Designing an antibody against plant POP5

The target is POP5 from flowering plants, a protein subunit of the RNA-processing enzymes ribonuclease P and MRP. The site combines a strand, neighboring loops and parts of two helices.

Target sequence: MVFKNRYMVMEVFMNPNREQASGDSIIITQFNISNAIKDSIMVNFGECGLAASLGSFQVKYVNPITNVCIIRASREEHEKVWASITMVRSIGNFPVVFNLLDLSGTYKSNEIVTLVQEIYRLLKPPH

Starting antibody Fv, heavy and light variable domains: VH: QVQLVQSGAEVKKPGASVKVSCKAFGYTDHPYIIHWVRQAPGQGLEWVGWIIPSKGSTNYAQKFQGRVTMTRDTSISTAYMELSRLRSDDTAVYYCARNKNGGPYIAIWGQGTMVTVSS VL: DIQMTQSPSSVSASVGDRVTIACRASESISDYLNWYQQRPGKAPQLLIYAASNLQSGVPSRFSGSGSGTDFTLTINSLQPEDFATYYCQQAYNGPFTFGGGTKLEIK

The two are predicted to dock like this:
């Protein structure tokens, strides 16, 4: 089976050393994840690299409770997109690190719910 | 089955503060997000902000930044929204709402809390 | 902030009619759009999530479509209980703004 797309299941780690005067924290959204990645593609691969990736690039899922997101890119572009994701250093003013949890050739909404539940179980803090 | 029950109606004078509570009842396997949404009489829905009770993380609409504070007490499954320096155009029904079954989409709404601000 | 524009602001229709409500976002929100029904004196209820997915327990006469900036809610074979106000909401970026609402009146 030859899959046209790659789905990168990413975990976003927030750096707790950055302090906010008001106690604010960043909550990830479709928008800020998408923009951070697009900016990184632009920085690392230029306008041509971003243009090549935009046709297949999509943030398919963002869970602000678990900080898990899922990013689609084409088979051809996914390595550039993945590299760009790992080079993201902040979202807004908050330092972040992305970690790849899984890479898949398929995406189904009911499988995403199951996957997020299992990932949450593994990442859930102790009682 | 999951329900959200809010505190009763409030009448306040301009310049005061109000704190609305939202208690979650029922079983859930997963942490959830509480949204706060208000509706002035005869008007549409307006998003105020959200809190993730398990983390304490909050985000507010710019319009309310500096006047709204969202907190929680996880021991009693209760979220709170406090709005300070009230003015007459804050008169509205304030809803709490949450996602269902770990998904990101609002599906469960509280009954609403009427807050009336009058001199 | 992402502005959500609903049209029409009100519509009158008869039982059995097909009604279509439009929602437009000021920028692309992919498919992160929800539809809510609010009956008079009640809290809103979720109808459609992610543009086209029917919430559990919602009658099949409701459907949603669209992506990017242009979305529609369709009610096939309007029933008396569908008298309500309908809101779209984007779930793409905070603040998670609502449309201005569409009041559906039964003739």

Numbering runs sequentially along each chain. Initially, the heavy chain covers target Ile27, Pro64 and Ile65, while the light chain meets target Thr29 to Phe31 and Gln58 to Lys60. Each design makes swaps in the best design so far, called the template. All structures and outcomes here are computed, not measured in an assay.

The first design puts methionine in place of heavy-chain Ile52 and leucine in place of heavy-chain Lys55. The isoleucine rests on target Pro64 and Ile65, and the lysine hydrogen-bonds to their backbone. The predicted effect on binding is unfavorable, so the template stays. No reliable pose emerges, possibly because leucine cannot supply lysine's hydrogen bonds.

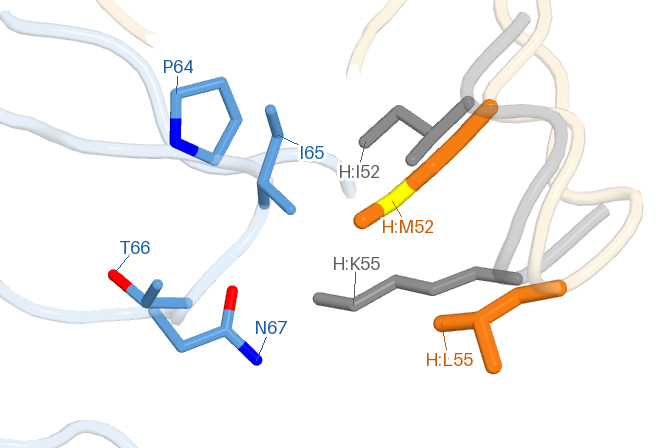
Heavy-chain Met52 and Leu55 overlaid on the earlier pose near target Pro64 and Ile65, with old side chains gray, new ones orange and target residues blue. Dashes in these pictures mark polar contacts in a single prediction; only those that persist from model to model count as bonds in the text.

Next, aspartate goes in place of both heavy-chain Asn101, which grazes target Gln117, and light-chain Ser30, which hydrogen-bonds to target Gln58. The modelled outcome is an improvement, and this becomes the template. Neither new residue makes a firm contact, but light-chain Asp31 now bonds to Gln58, while light-chain Tyr32 loses its bond to target Gln30. These contacts do not clearly explain the gain.

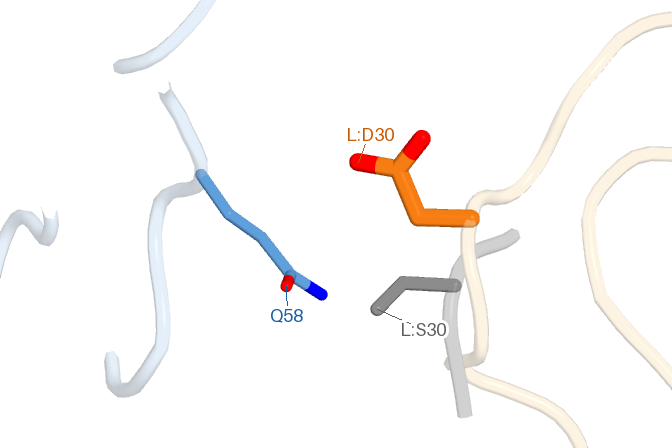
Aspartate in place of light-chain Ser30, beside target Gln58.

Another design has isoleucine in place of heavy-chain Ser57, which touches target Ile27, and glutamate in place of light-chain Asp31, the partner of target Gln58. Its predicted affinity trails the template's by far, and its placement is uncertain. A bulky, branched isoleucine may crowd the target loop.

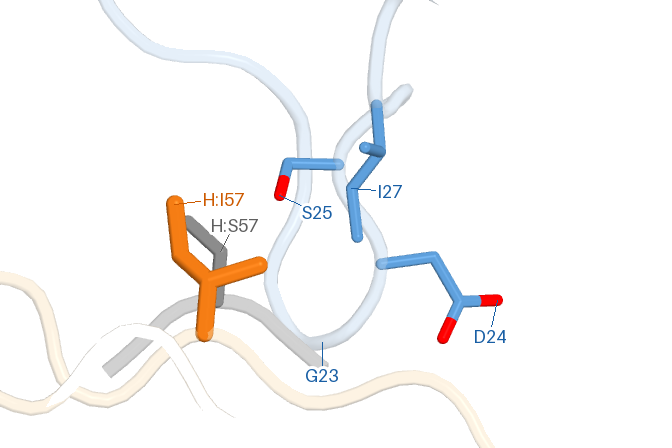
Isoleucine in place of heavy-chain Ser57, near target Ser25 and Ile27.

Now glutamate goes in place of heavy-chain Gly102, whose backbone bonds to target Asn63, and phenylalanine in place of light-chain Tyr92, which lies against target Gln30 and Phe31. The computed binding verdict: much worse. There is no dependable pose. Glycine's position may lack room for a side chain, or the tyrosine hydroxyl may matter.

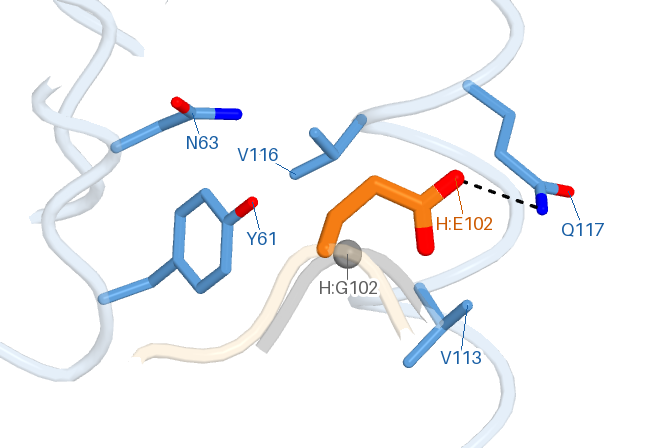
Glutamate in place of heavy-chain Gly102, near target Asn63 and Gln117.

Arginine is then tried in place of both light-chain Tyr92, on target Gln30 and Phe31, and light-chain Gly94, which has no stable contact. The predicted call is strongly unfavorable, with no convincing arrangement. Two long, positive side chains may suit the surface around Phe31 poorly.

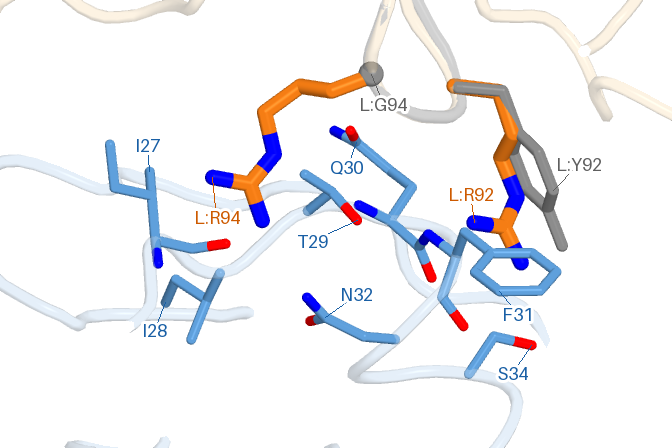
Light-chain Arg92 and Arg94 overlaid on the earlier pose, near target Thr29 to Phe31.

The next design puts aspartate in place of heavy-chain Pro31, which touches target Ile65 and Tyr120, and valine in place of heavy-chain Ile33, which touches target Pro64 and Ile65. The expected result for engagement is a loss. Both new residues reach only Ile65, so thinner hydrophobic packing is a plausible cause.

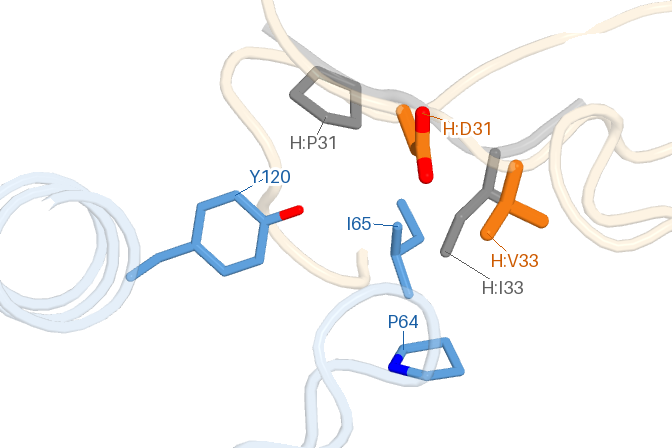
Heavy-chain swaps to Asp31 and Val33, with target Pro64, Ile65 and Tyr120.

Phenylalanine in place of heavy-chain Tyr32, which brushes target Ile65, comes with histidine in place of light-chain Tyr92, on target Gln30 and Phe31. Modelled affinity falls far below the template's, and the pose is unresolved. Histidine's smaller, more polar ring may cover Phe31 less well.

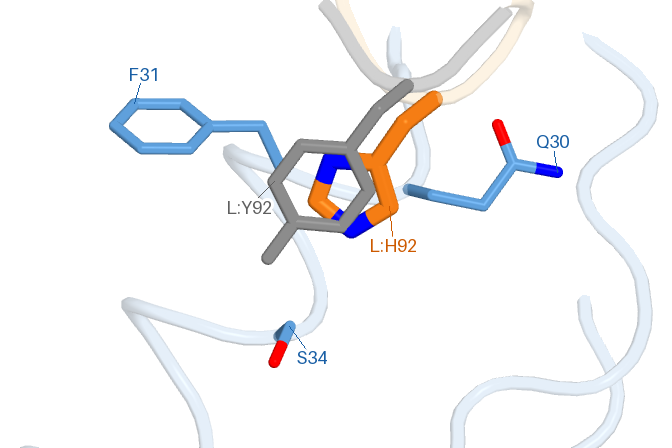
Histidine in place of light-chain Tyr92, overlaid on the earlier pose near target Gln30 and Phe31.

Next come isoleucine in place of heavy-chain Trp50, which spans target Ile27 and Pro64, and threonine in place of light-chain Tyr92, against target Gln30 and Phe31. The predicted verdict on binding: worse.

The antibody shifts. Isoleucine keeps only target Ile27, while threonine touches Phe31 and bonds through its backbone to target Thr29. Light-chain Asp30 and Tyr32 also reach Phe31, but heavy-chain Ile52, Ser57 and Gly102 lose contacts. The two large aromatics probably help hold the earlier orientation.

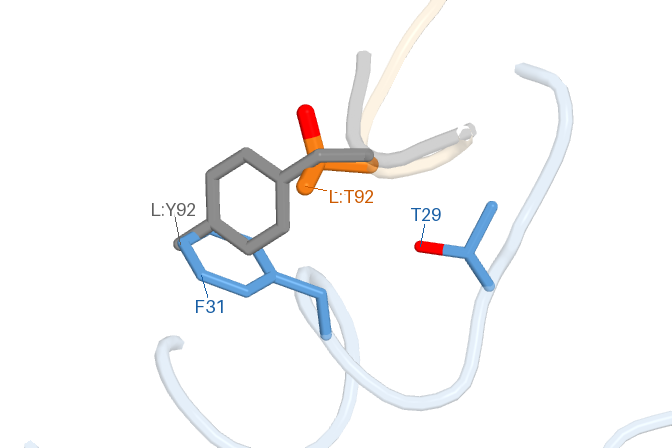
Threonine in place of light-chain Tyr92 near target Thr29 and Phe31, with the old binder overlaid on the new pose.

Glutamate in place of light-chain Asp30, which skims target Gln58, is paired with histidine in place of light-chain Tyr92, on target Gln30 and Phe31. The computed effect is strongly unfavorable, with no trustworthy pose. Suspicion falls on the recurring histidine, though it has not been tested alone.

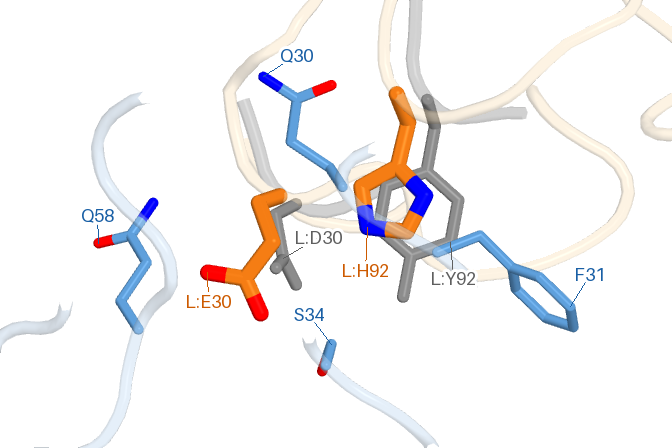
Light-chain Glu30 and His92 overlaid on the earlier pose, with target Phe31 and Gln58.

Another design places methionine in place of heavy-chain Asp29, which has no steady partner, and tryptophan in place of light-chain Tyr92, beside target Gln30 and Phe31. The predicted outcome is a large loss, and contacts cannot be assigned. An aromatic ring alone may not suffice here, since tryptophan differs in size and shape.

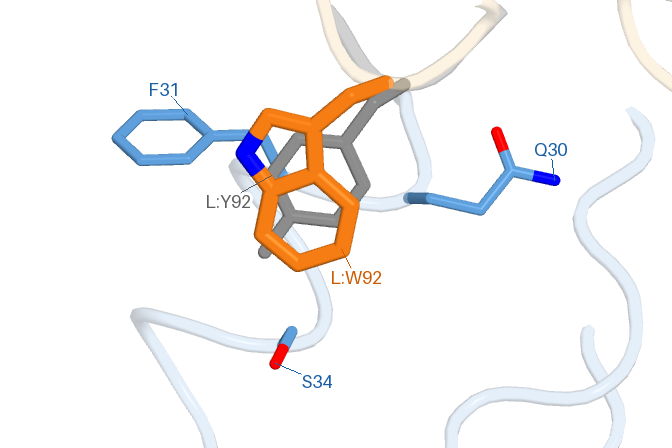
Tryptophan in place of light-chain Tyr92, near target Gln30, Phe31 and Ser34.

Aspartate then goes in place of heavy-chain Tyr32 and tyrosine in place of light-chain Ala91. The old residues lightly touch target Ile65 and Gln30, respectively. Expected affinity lags far behind the template's, with no settled pose. Either swap might distort an antibody loop, by removing a supporting ring or adding bulk.

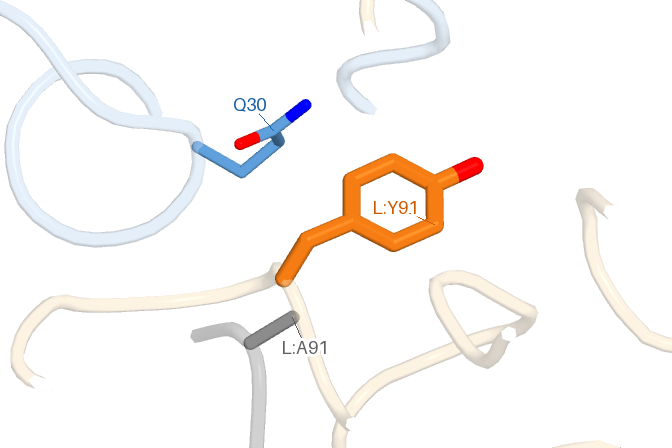
Tyrosine in place of light-chain Ala91, beside target Gln30.

Next is alanine in place of heavy-chain Thr58, which grazes target Ile27, with glutamate in place of light-chain Asp31, which bonds to target Gln58. The modelled binding verdict: improved, and both swaps join the template.

Glutamate keeps the Gln58 bond. Alanine makes only glancing contact, but heavy-chain Ile52 and Asn59 now meet Ile27, and Asn59 bonds to the backbone of target Ser25. Heavy-chain Gly102 loses its bond to target Asn63. Closer packing around Ile27 may explain the gain, and the earlier loss with this same glutamate now points toward heavy-chain Ile57.

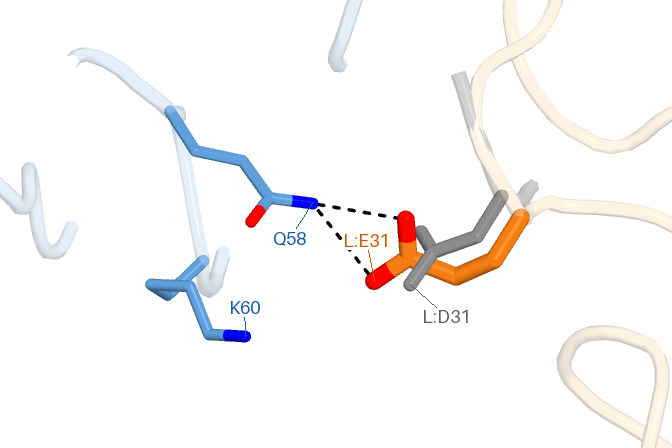
Glutamate in place of light-chain Asp31, with target Gln58 and Lys60.

On this template, tryptophan goes in place of heavy-chain Pro31, which rests on target Ile65, and leucine in place of heavy-chain Ser54, which just reaches it. The prediction for binding is strongly unfavorable. No clear pose forms, perhaps because this edge cannot accommodate the added bulk.

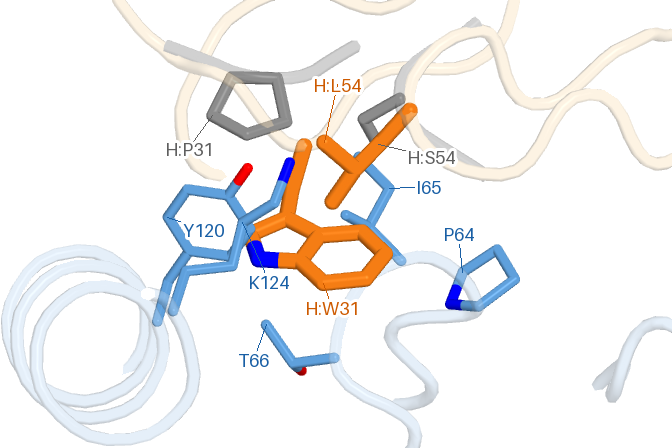
Heavy-chain Trp31 and Leu54 overlaid on the earlier pose, near target Ile65 and Tyr120.

Isoleucine in place of heavy-chain Asp101, which lacks a stable contact, accompanies methionine in place of light-chain Glu31, bonded to target Gln58. The computed outcome is a steep loss, with the placement uncertain. Giving up that hydrogen bond and two negative charges could each contribute.

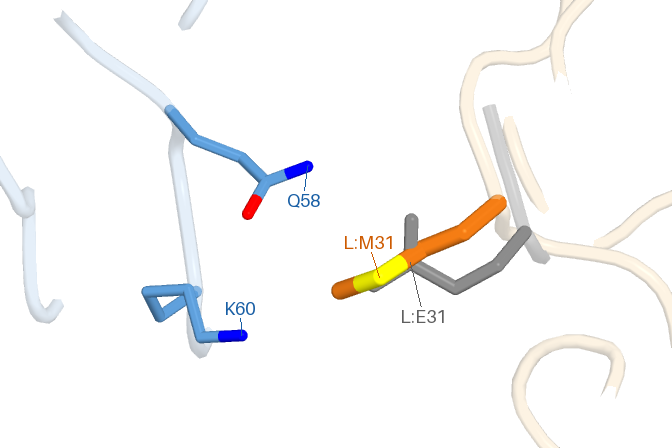
Methionine in place of light-chain Glu31, near target Gln58 and Lys60.

Another design has tyrosine in place of light-chain Glu31, the partner of target Gln58, and aspartate in place of light-chain Tyr32, which lies on target Gln30 and bonds to the backbone of target Val59. Predicted affinity is far below the template's, without a reliable pose. The acid and the ring probably cannot trade places and keep their partners.

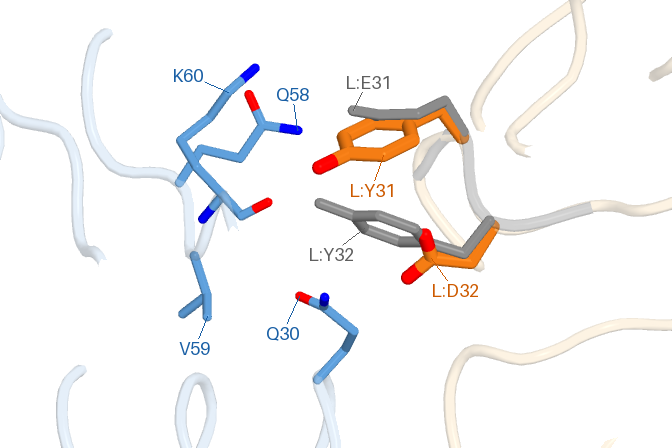
Light-chain Tyr31 and Asp32 overlaid on the earlier pose, with target Gln30 and Gln58 to Lys60.

Valine in place of heavy-chain Pro31, against target Ile65, comes with arginine in place of heavy-chain Ser54, which brushes the same residue. The expected binding verdict: much worse. The pose is again unresolved. Both designs that enlarge Ser54 fare poorly, suggesting limited room, although both also change Pro31.

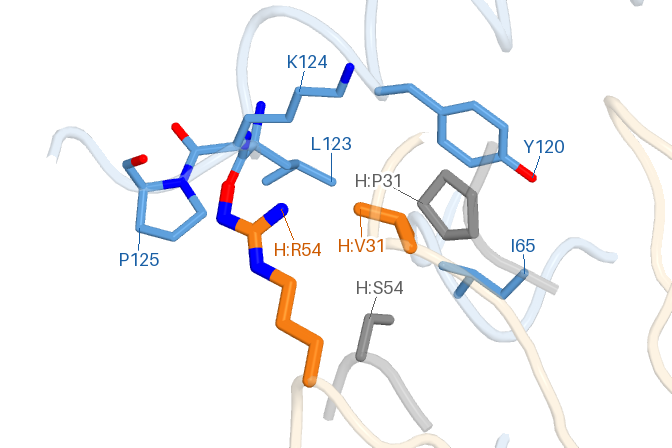
Heavy-chain swaps to Val31 and Arg54, near target Ile65, Tyr120 and Lys124.

Aspartate in place of heavy-chain Pro31, on target Ile65, is now paired with phenylalanine in place of light-chain Tyr32, which touches target Gln30 and bonds to target Val59. The predicted call is favorable, and both swaps are kept.

Aspartate still touches Ile65. Phenylalanine gives up the hydrogen bond but lies against target Gln30 and Lys60, suggesting that the ring matters more than the hydroxyl. Heavy-chain Asp101 gains a backbone bond to target Gln117 and light-chain Asp30 settles against target Gln58, while heavy-chain Asn59 loses its bond to target Ser25. Neither swap earns sole credit, but the earlier loss with heavy-chain Asp31 may owe more to its companion, Val33.

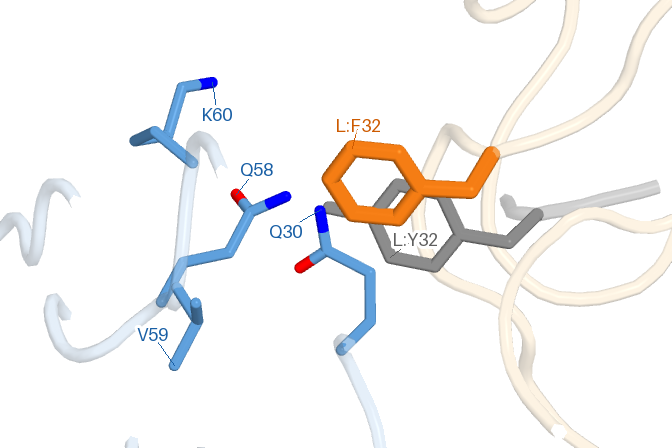
Phenylalanine in place of light-chain Tyr32, with target Gln30 and Lys60.

This design is the best overall, carrying heavy-chain Asp31, Ala58 and Asp101 and light-chain Asp30, Glu31 and Phe32. Its predicted binding is far better than the starting antibody's, with moderate confidence in the modelled interface.

Final sequence: VH: QVQLVQSGAEVKKPGASVKVSCKAFGYTDHDYIIHWVRQAPGQGLEWVGWIIPSKGSANYAQKFQGRVTMTRDTSISTAYMELSRLRSDDTAVYYCARNKDGGPYIAIWGQGTMVTVSS VL: DIQMTQSPSSVSASVGDRVTIACRASESIDEFLNWYQQRPGKAPQLLIYAASNLQSGVPSRFSGSGSGTDFTLTINSLQPEDFATYYCQQAYNGPFTFGGGTKLEIK

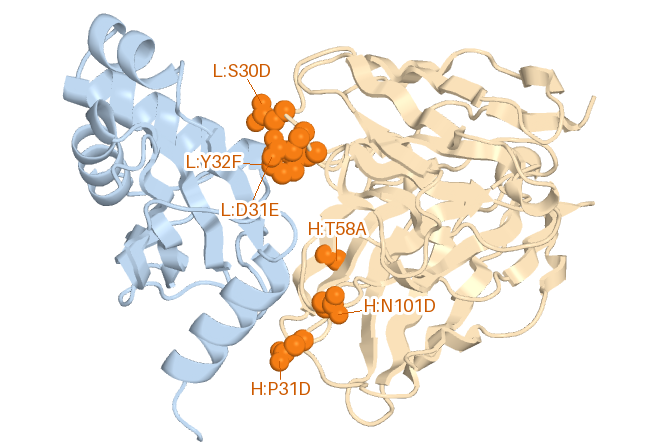
The final complex, with the target pale blue, the binder pale orange and side chains changed from the start as orange spheres.

The predictions favor a binder that covers target Ile27, Pro64 and Ile65 with substantial hydrophobic side chains, here heavy-chain Ile33, Trp50 and Ile52. Hydrogen bonds surround that patch: heavy-chain Lys55 to the target loop's backbone and Asn67, heavy-chain Ser57 to target Ser25, and the backbone of heavy-chain Gly102 to target Asn63.

On the light chain, they favor Tyr92 against target Gln30 and Phe31, an aromatic ring at position 32, and an acid at 31, where the final glutamate bonds to target Gln58 and forms a salt bridge with target Lys60. They argue against replacing light-chain Tyr92, shrinking the heavy-chain hydrophobic residues, or adding bulk at heavy-chain 54, 57 and 102 or light-chain 91. Because the swaps come in pairs, each of these preferences remains an inference.